Interviewer: The target is a DUF4189 domain-containing protein from Pseudomonadota: MRPLTHAIAALLLTIAATPAHAAKTCSDAAISARGEPARFLWLAKTKARANWRRKVRATPNLGTDFANWGNAETSEERCITAEGGTVCIFTGYPCKR

The starting minibinder is: MSAAVNRHMNRMMDRLFDFVQRNADMSSDEKKRRASRMLARMTRDFIRDVRRNGAGGASSSSGSSRREVEEEALFAQRIAVSLLDDLID

Predicted structure:
């Protein structure tokens, strides 16, 4: 009879310090921003996001902490191409961590 | 701008938007540094692919030579880097 092959099952219960839920804080009002018309889609998208960030930073009770468009909830982008170029609108609920 | 470089520009900017969204907690300075390195790496890979595929001027429908496409790609990268301050604070 062979001795049992024991995988070293050291149950390492590492106590991961889970931070108490770091919830996002979000505005209850969405912000929309229109970019300047642009010849290229990638530029129109960029202008919309940049203007959204500036608008949030200028909004009372929000400011810089809410201005990261990457944190926005329910974000949406709409782009329309016309004779004068492409215009994009970025919309979302500003949030901070 | 050639069609190939325009596609490269779209890829760079889509990756940049995704990077910013996935790294919201990163400091602005660190985001800019990492984004700049990512854009440079993507452009190096694009240029390598242009060279490897033998996509010289004869194979370009726009009439652009391979060297012109490479120069356009480097210029596109500089434009993308210049936009970081507009996107990241």
């Amino acid at each position: 009879m062979r001795p049992l092959t024991h995988a070293i099952a050291a149950l390492l219960l590492t106590i991961a310090a889970t931070p108490a839920h770091a919830a996002k804080t979000c505005s209850d009002a969405a912000i929309s921003a229109r970019g300047e018309p642009a010849r290229f889609l990638w530029l129109a998208k960029t202008k919309a996001r940049a203007n959204w960030r500036r608008k949030v930073r200028a909004t009372p009770n929000l400011g810089t902490d809410f201005a990261n468009w990457g944190n926005a909830e329910t974000s949406e982008e709409r782009c329309i191409t016309a004779e004068g170029g492409t215009v994009c609108i970025f919309t979302g609920y500003p949030c901070k961590r | 701008m050639s069609a190939a470089v325009n596609r490269h520009m779209n890829r760079m900017m889509d990756r940049l938007f995704d990077f910013v969204q996935r790294n919201a907690d990163m400091s602005s300075d660190e985001k800019k540094r990492r984004a700049s390195r990512m854009l440079a790496r993507m452009t190096r890979d694009f240029i390598r692919d242009v060279r490897r595929n033998g996509a010289g001027g004869a194979s370009s429908s726009s009439g652009s030579s391979r060297r012109e496409v490479e120069e356009e790609a480097l210029f596109a990268q500089r434009i993308a880097v210049s936009l970081l301050d507009d996107l990241i604070d």

All structures and binding effects here are computed, and none has been checked by experiment.

Does predicted binding rise after the binder mutation L87W?

Designer: Yes, it rises greatly. On the binder's third helix, leucine rests against target T46 and makes a backbone hydrogen bond to W69. Tryptophan keeps both and also packs against target R49, A50 and W69, so its broad ring probably covers surface that leucine leaves open. This candidate becomes the reference, the design we build on and compare against.

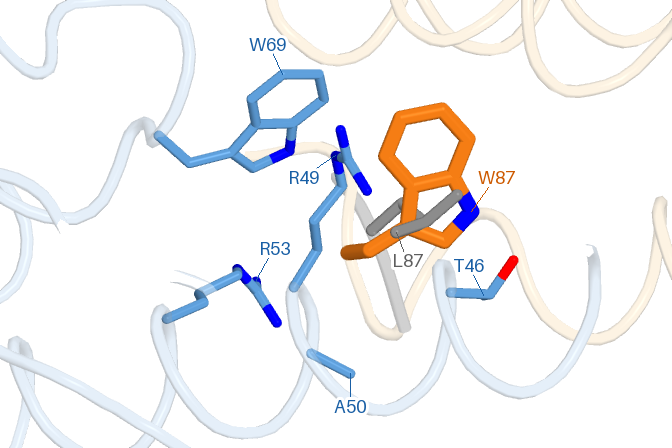
L87W beside target T46, R49, A50, R53 and W69, with the old side chain gray, the new one orange and target residues blue. Dashes in these pictures mark polar contacts in a single prediction; the text goes by what most predictions agree on, which may be fewer bonds.

Interviewer: M1L+D89Y: good idea or bad idea for binding?

Designer: Bad idea; predicted binding drops sharply. At the binder's two ends, M1 lies against target F40, while D89 meets target R53, A67 and N68 and forms salt bridges with R53 and R57. Neither replacement holds a lasting contact, and binder W87 slips off target T46 and R49. Either mutation could be responsible.

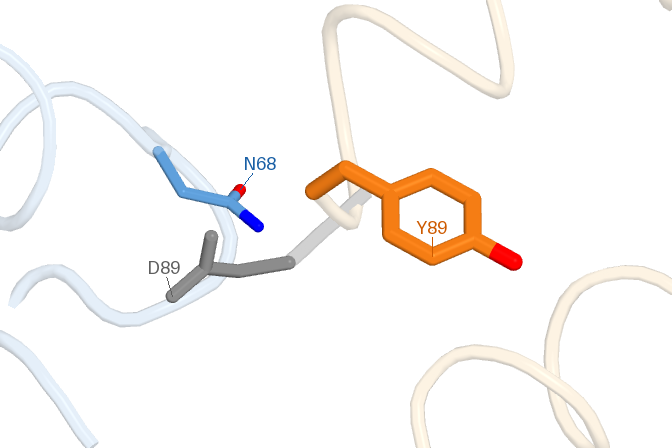
D89Y near target N68, with the old binder overlaid on the new pose.

Interviewer: Is M9S+D86S deleterious to binding?

Designer: Yes, it is predicted to be. Yet serine 9, on the binder's first helix, still touches target W42, and serine 86, on the third, keeps the backbone hydrogen bond to target R53. The contacts don't explain the decline.

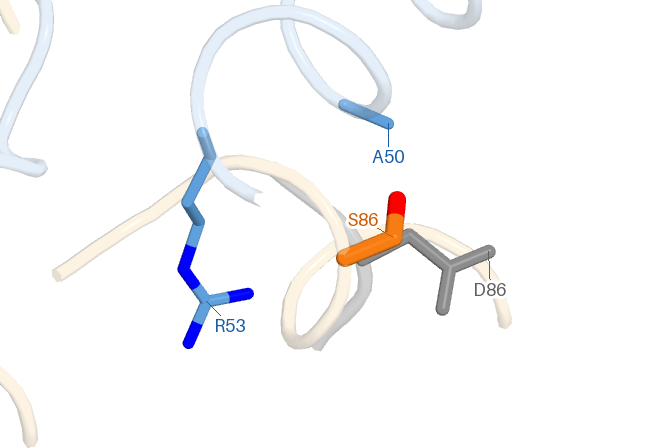
D86S beside target A50 and R53.

Interviewer: Would you expect D86L to help the binder engage the target?

Designer: No, I'd expect it to hinder engagement severely. Leucine only grazes target A50 and R53, losing the backbone hydrogen bond to R53. The backbone bonds from binder D85 to target R53 and binder W87 to target W69 also go, suggesting that this end of the helix sits less snugly.

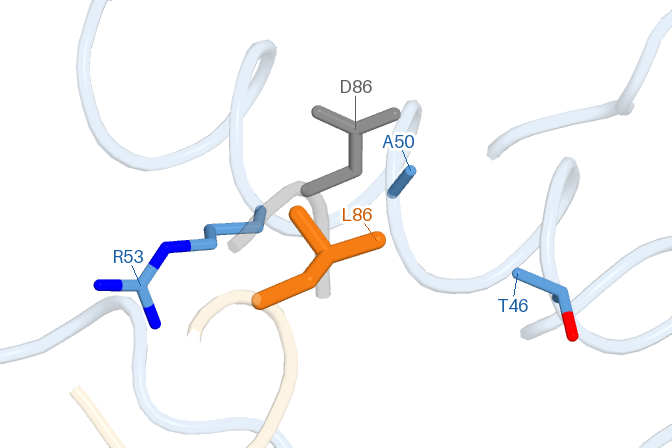
D86L beside target T46, A50 and R53.

Interviewer: Classify Q21K+L39I as affinity-enhancing, affinity-reducing or neutral.

Designer: Affinity-enhancing, by prediction. On the first helix, binder Q21 brushes target W69, G70 and S75, and lysine also reaches A72. Position 39, on the second helix, stays off the interface. Binder I79 regains contact with target W42, while binder D89 trades its salt bridges for a hydrogen bond to target N68. Neither mutation can take sole credit, and both join L87W in the reference.

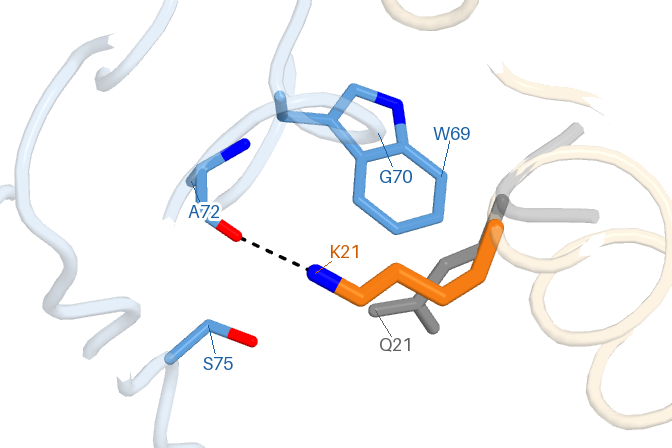
Q21K beside target W69, G70, A72 and S75.

Interviewer: Does F17Q+L83W improve binding, or is it a liability?

Designer: It's a major predicted liability. F17, on the binder's first helix, lies against target K45, R49 and W69. Glutamine hydrogen-bonds to R49 but gives up K45. On the third helix, tryptophan 83 extends leucine's contact with target T46 to L43, K47 and A50, while binder W87 loses A50. Removing the phenyl ring may be costly, but this pair can't establish that.

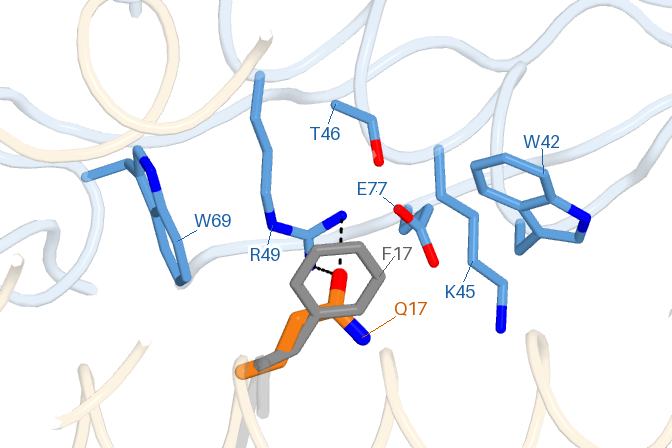
F17Q among target W42, K45, T46, R49, W69 and E77.

Interviewer: Determine whether binding rises after S59G+S82A.

Designer: No, predicted binding stays flat. Binder positions 59, in a loop, and 82, on the third helix, have no persistent target contact before or after. The reference stands.

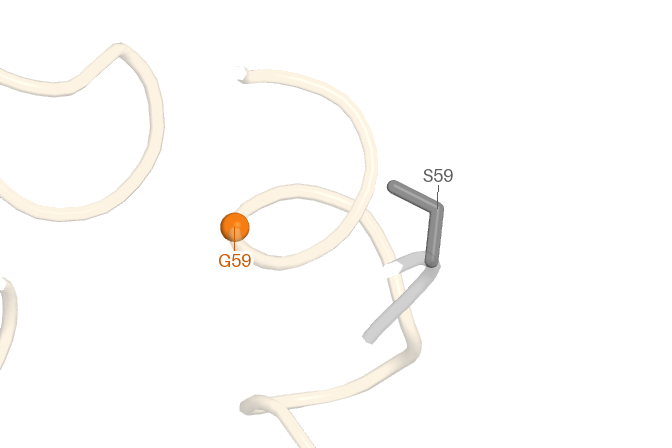
S59G, with the old binder overlaid on the new pose and no target residue close enough to draw.

Interviewer: And M13E: good idea or bad?

Designer: Bad idea; modeled binding falls steeply. Methionine on the binder's first helix leans on target W42. With glutamate the binder docks differently, and the new residue meets target A38, R39, F40 and L43, hydrogen-bonding to the backbone of R39 and F40. A negative charge probably suits the W42 ring poorly.

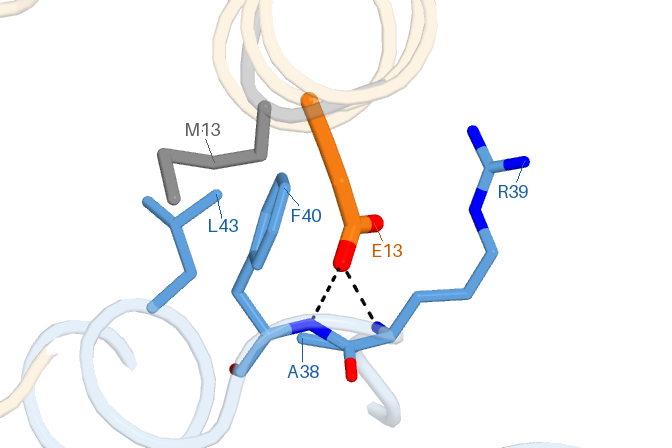
M13E with target A38, R39, F40 and L43, the old binder overlaid on the new pose.

Interviewer: Is R66P deleterious?

Designer: No, it is predicted to be neutral. Proline can disrupt a helix, but this position lies early in the binder's third helix, where it may be easier to accommodate, and neither residue engages the target. It isn't carried forward.

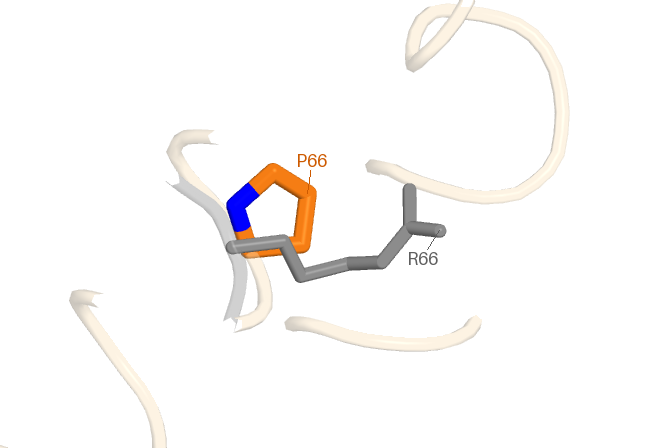
R66P, with no target residue close enough to draw.

Interviewer: Would you expect D25L to help?

Designer: No, predicted engagement seems unaffected. Aspartate and leucine in this binder loop both rest against target R97, so that contact apparently doesn't need a negative charge. The reference keeps D25.

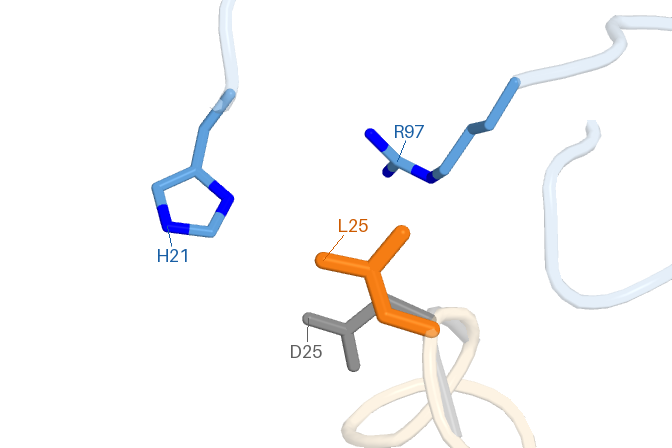
D25L near target H21 and R97.

Interviewer: How would you classify M9L+A24W for affinity?

Designer: As strongly affinity-reducing in the prediction. Leucine 9 preserves the contact with target W42. Binder A24, in a loop, sits against target G70, whereas tryptophan lies against target R97 instead. Binder I79 also loses target W42, and binder D89 its bond to target N68. The large ring may not fit beside G70, though M9L could contribute.

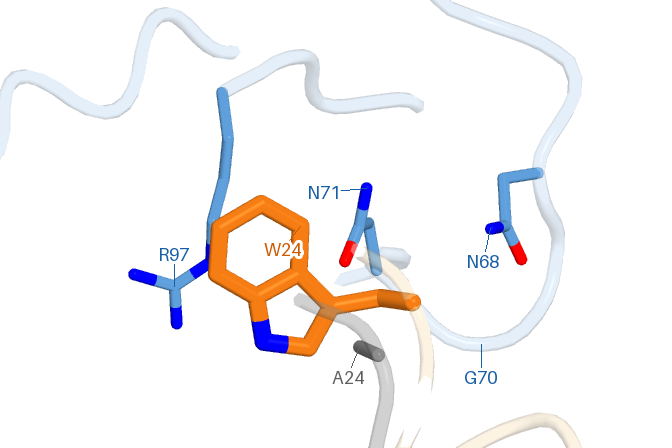
A24W near target N68, G70, N71 and R97.

Interviewer: Is F17Y an improvement or a liability?

Designer: A predicted liability. Tyrosine keeps phenylalanine's packing with target K45, R49 and W69 and adds hydrogen bonds to T46 and the backbone of W42 and T46. Binder D89 swaps its bond to target N68 for its earlier salt bridges. Burying a hydroxyl may cost more than the new bonds repay.

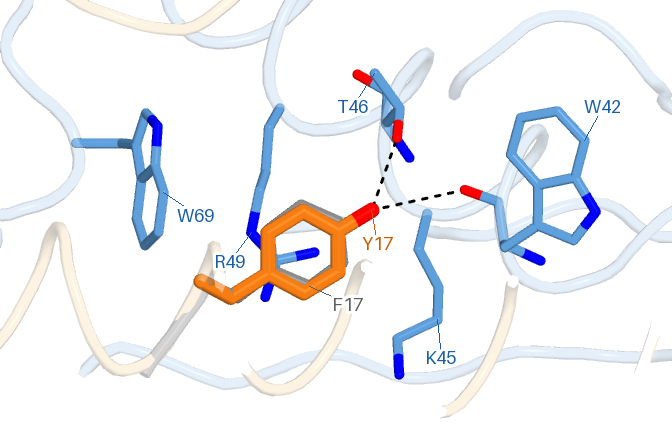
F17Y among target W42, K45, T46, R49 and W69.

Interviewer: Does binding rise after D86I+W87Y?

Designer: No, it is predicted to stay level. Tyrosine 87 retains target T46 and W69, including the backbone bond, but lacks tryptophan's reach to R49 and A50. Isoleucine 86 settles against target A50, which aspartate only skims in this reference. The mutations may offset each other, and neither is kept.

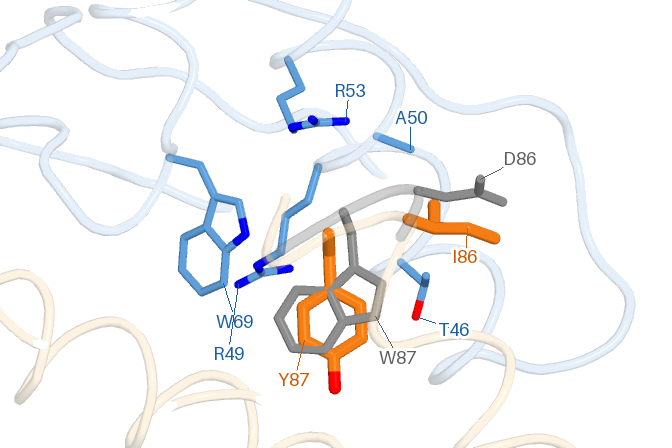
D86I+W87Y beside target T46, R49, A50, R53 and W69.

Interviewer: K31L+L83F: good idea or bad idea?

Designer: Bad idea; computed binding drops. Position 31, on the binder's second helix, loses its faint contact with target N68. Phenylalanine 83 adds target L43 to leucine's T46 contact, but binder D85 and D89 lose their hydrogen bonds to target R53 and N68. Extra bulk might shift the third helix, although K31L could also matter.

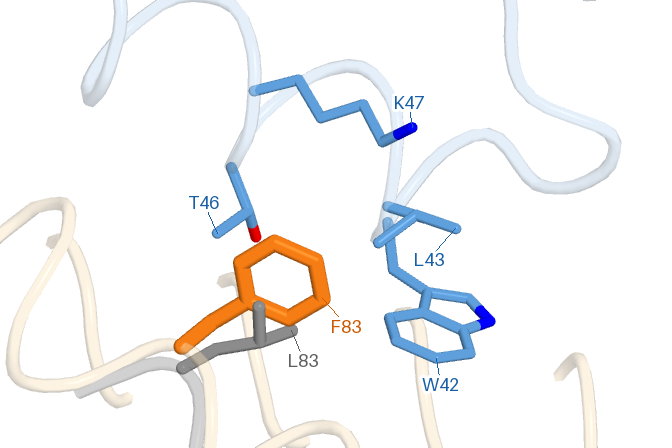
L83F beside target W42, L43, T46 and K47.

Interviewer: Is F17Q+D25Y deleterious to binding?

Designer: Yes, highly so in the prediction. Tyrosine 25 keeps the contact with target R97 and adds a hydrogen bond. Glutamine 17 again bonds to target R49 and loses K45, while binder W87 loses target A50. Binder M1 also stops packing against target W42, and binder N6 loses its hydrogen bond there. F17Q is the recurring suspect.

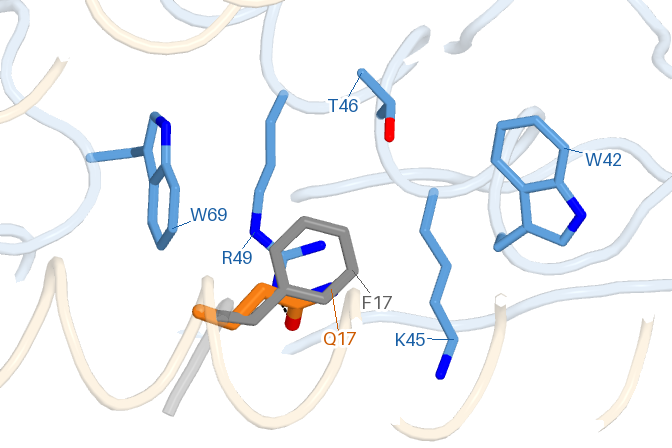
F17Q among target W42, K45, T46, R49 and W69.

Interviewer: Should F17Y+I88M help the binder engage?

Designer: No, it is expected to hinder engagement. Here tyrosine 17 holds target R49 and W69 but loses K45. In the binder's tail, methionine 88 grazes target R53 and W69, where isoleucine has no stable contact. The decline resembles that of F17Y alone, so methionine offers no evident rescue.

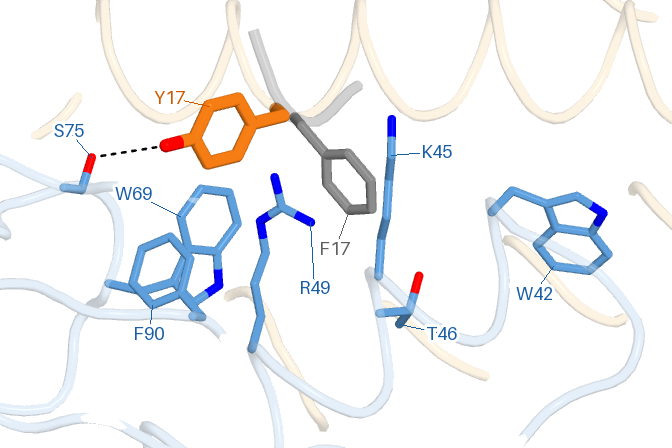
F17Y among target W42, K45, T46, R49, W69, S75 and F90.

Interviewer: Is K21D+I88L affinity-enhancing, affinity-reducing or neutral?

Designer: It is predicted to reduce affinity greatly. Aspartate 21 keeps only target G70 from lysine's light contacts, and leucine 88 just reaches target R53. Binder N6, D85 and D89 lose hydrogen bonds to target W42, R53 and N68, respectively. The charge reversal may unsettle the interface, but its effect can't be separated from that of I88L.

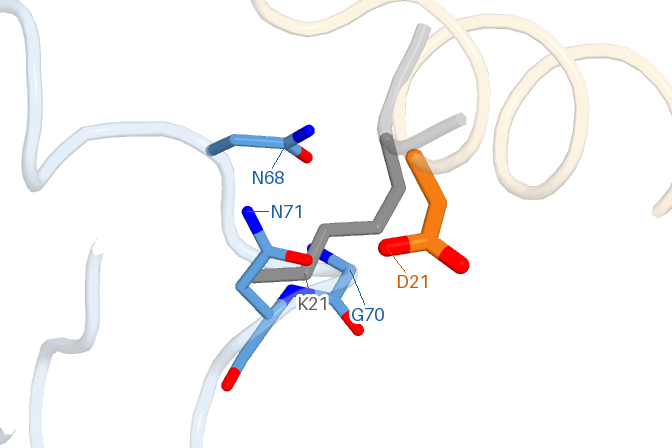
K21D near target N68, G70 and N71, with the old binder overlaid on the new pose.

Interviewer: Does F17Q alone improve binding, or is it a liability?

Designer: It's a large predicted liability. Glutamine touches target R49 and W69 and hydrogen-bonds to R49, but loses K45, and binder W87 once more leaves target A50. A phenyl ring probably better suits target W69 and the hydrocarbon stems of K45 and R49. This mutation could account for the earlier losses with L83W and D25Y, leaving their own effects unresolved.

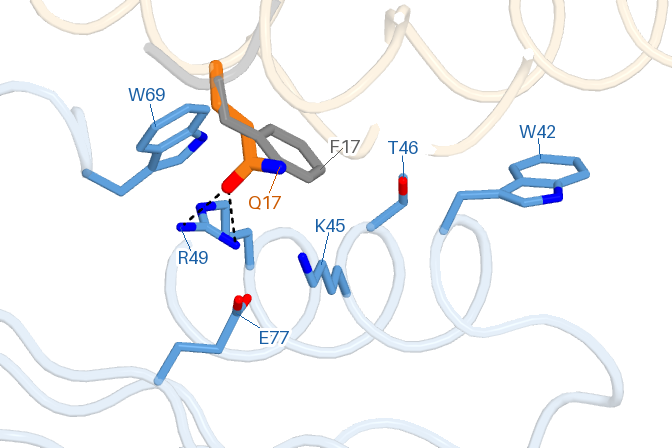
F17Q among target W42, K45, T46, R49, W69 and E77.

Interviewer: Determine whether binding rises after D49E.

Designer: No, modeled binding holds steady. This mutation on the binder's second helix preserves the charge, and neither side chain maintains contact with the target. The reference is unchanged.

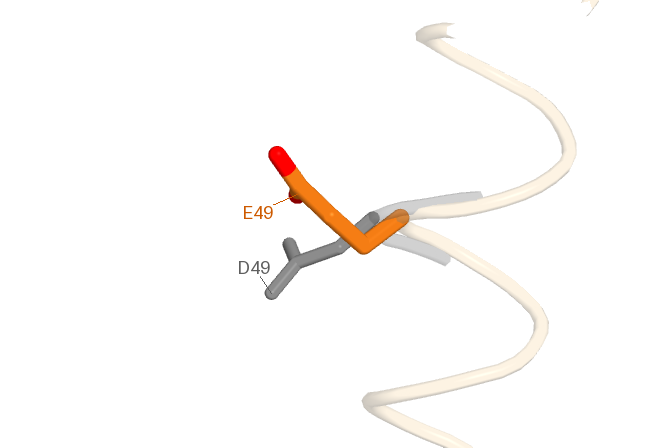
D49E, with no target residue close enough to draw.

Interviewer: Which candidate is best overall?

Designer: Q21K+L39I+L87W, predicted to bind far better than the starting design: MSAAVNRHMNRMMDRLFDFVKRNADMSSDEKKRRASRMIARMTRDFIRDVRRNGAGGASSSSGSSRREVEEEALFAQRIAVSLLDDWID

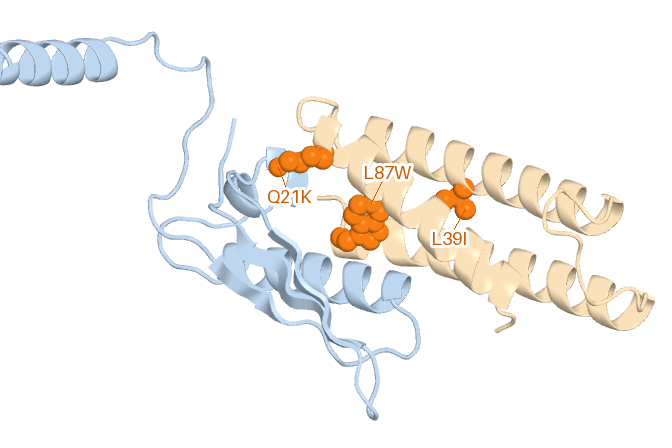
The final complex, with the target pale blue, the binder pale orange and the Q21K, L39I and L87W side chains as orange spheres.

Interviewer: What does this target want from a binder?

Designer: The predictions favor nonpolar packing from the binder's first and third helices. At position 87 they favor a broad aromatic ring against target T46, R49, A50 and W69: tryptophan gives a large gain, and tyrosine matches it when paired with D86I. At position 17, against target K45, R49 and W69, they prefer phenylalanine to tyrosine and especially to glutamine, even when those add hydrogen bonds.

Target W42 is surrounded by binder M1, M9, M13 and I79, with hydrogen bonds from binder N6 and N10, and the predictions argue against an acidic residue at 13. They favor keeping K21 and I39 together, and D86 over leucine. Bulkier residues at binder positions 24, 83 and 89, or aspartate at 21, call for caution, although each appears only in a paired mutation. Changes confined to binder positions 49, 59, 66 and 82, outside the interface, make little predicted difference.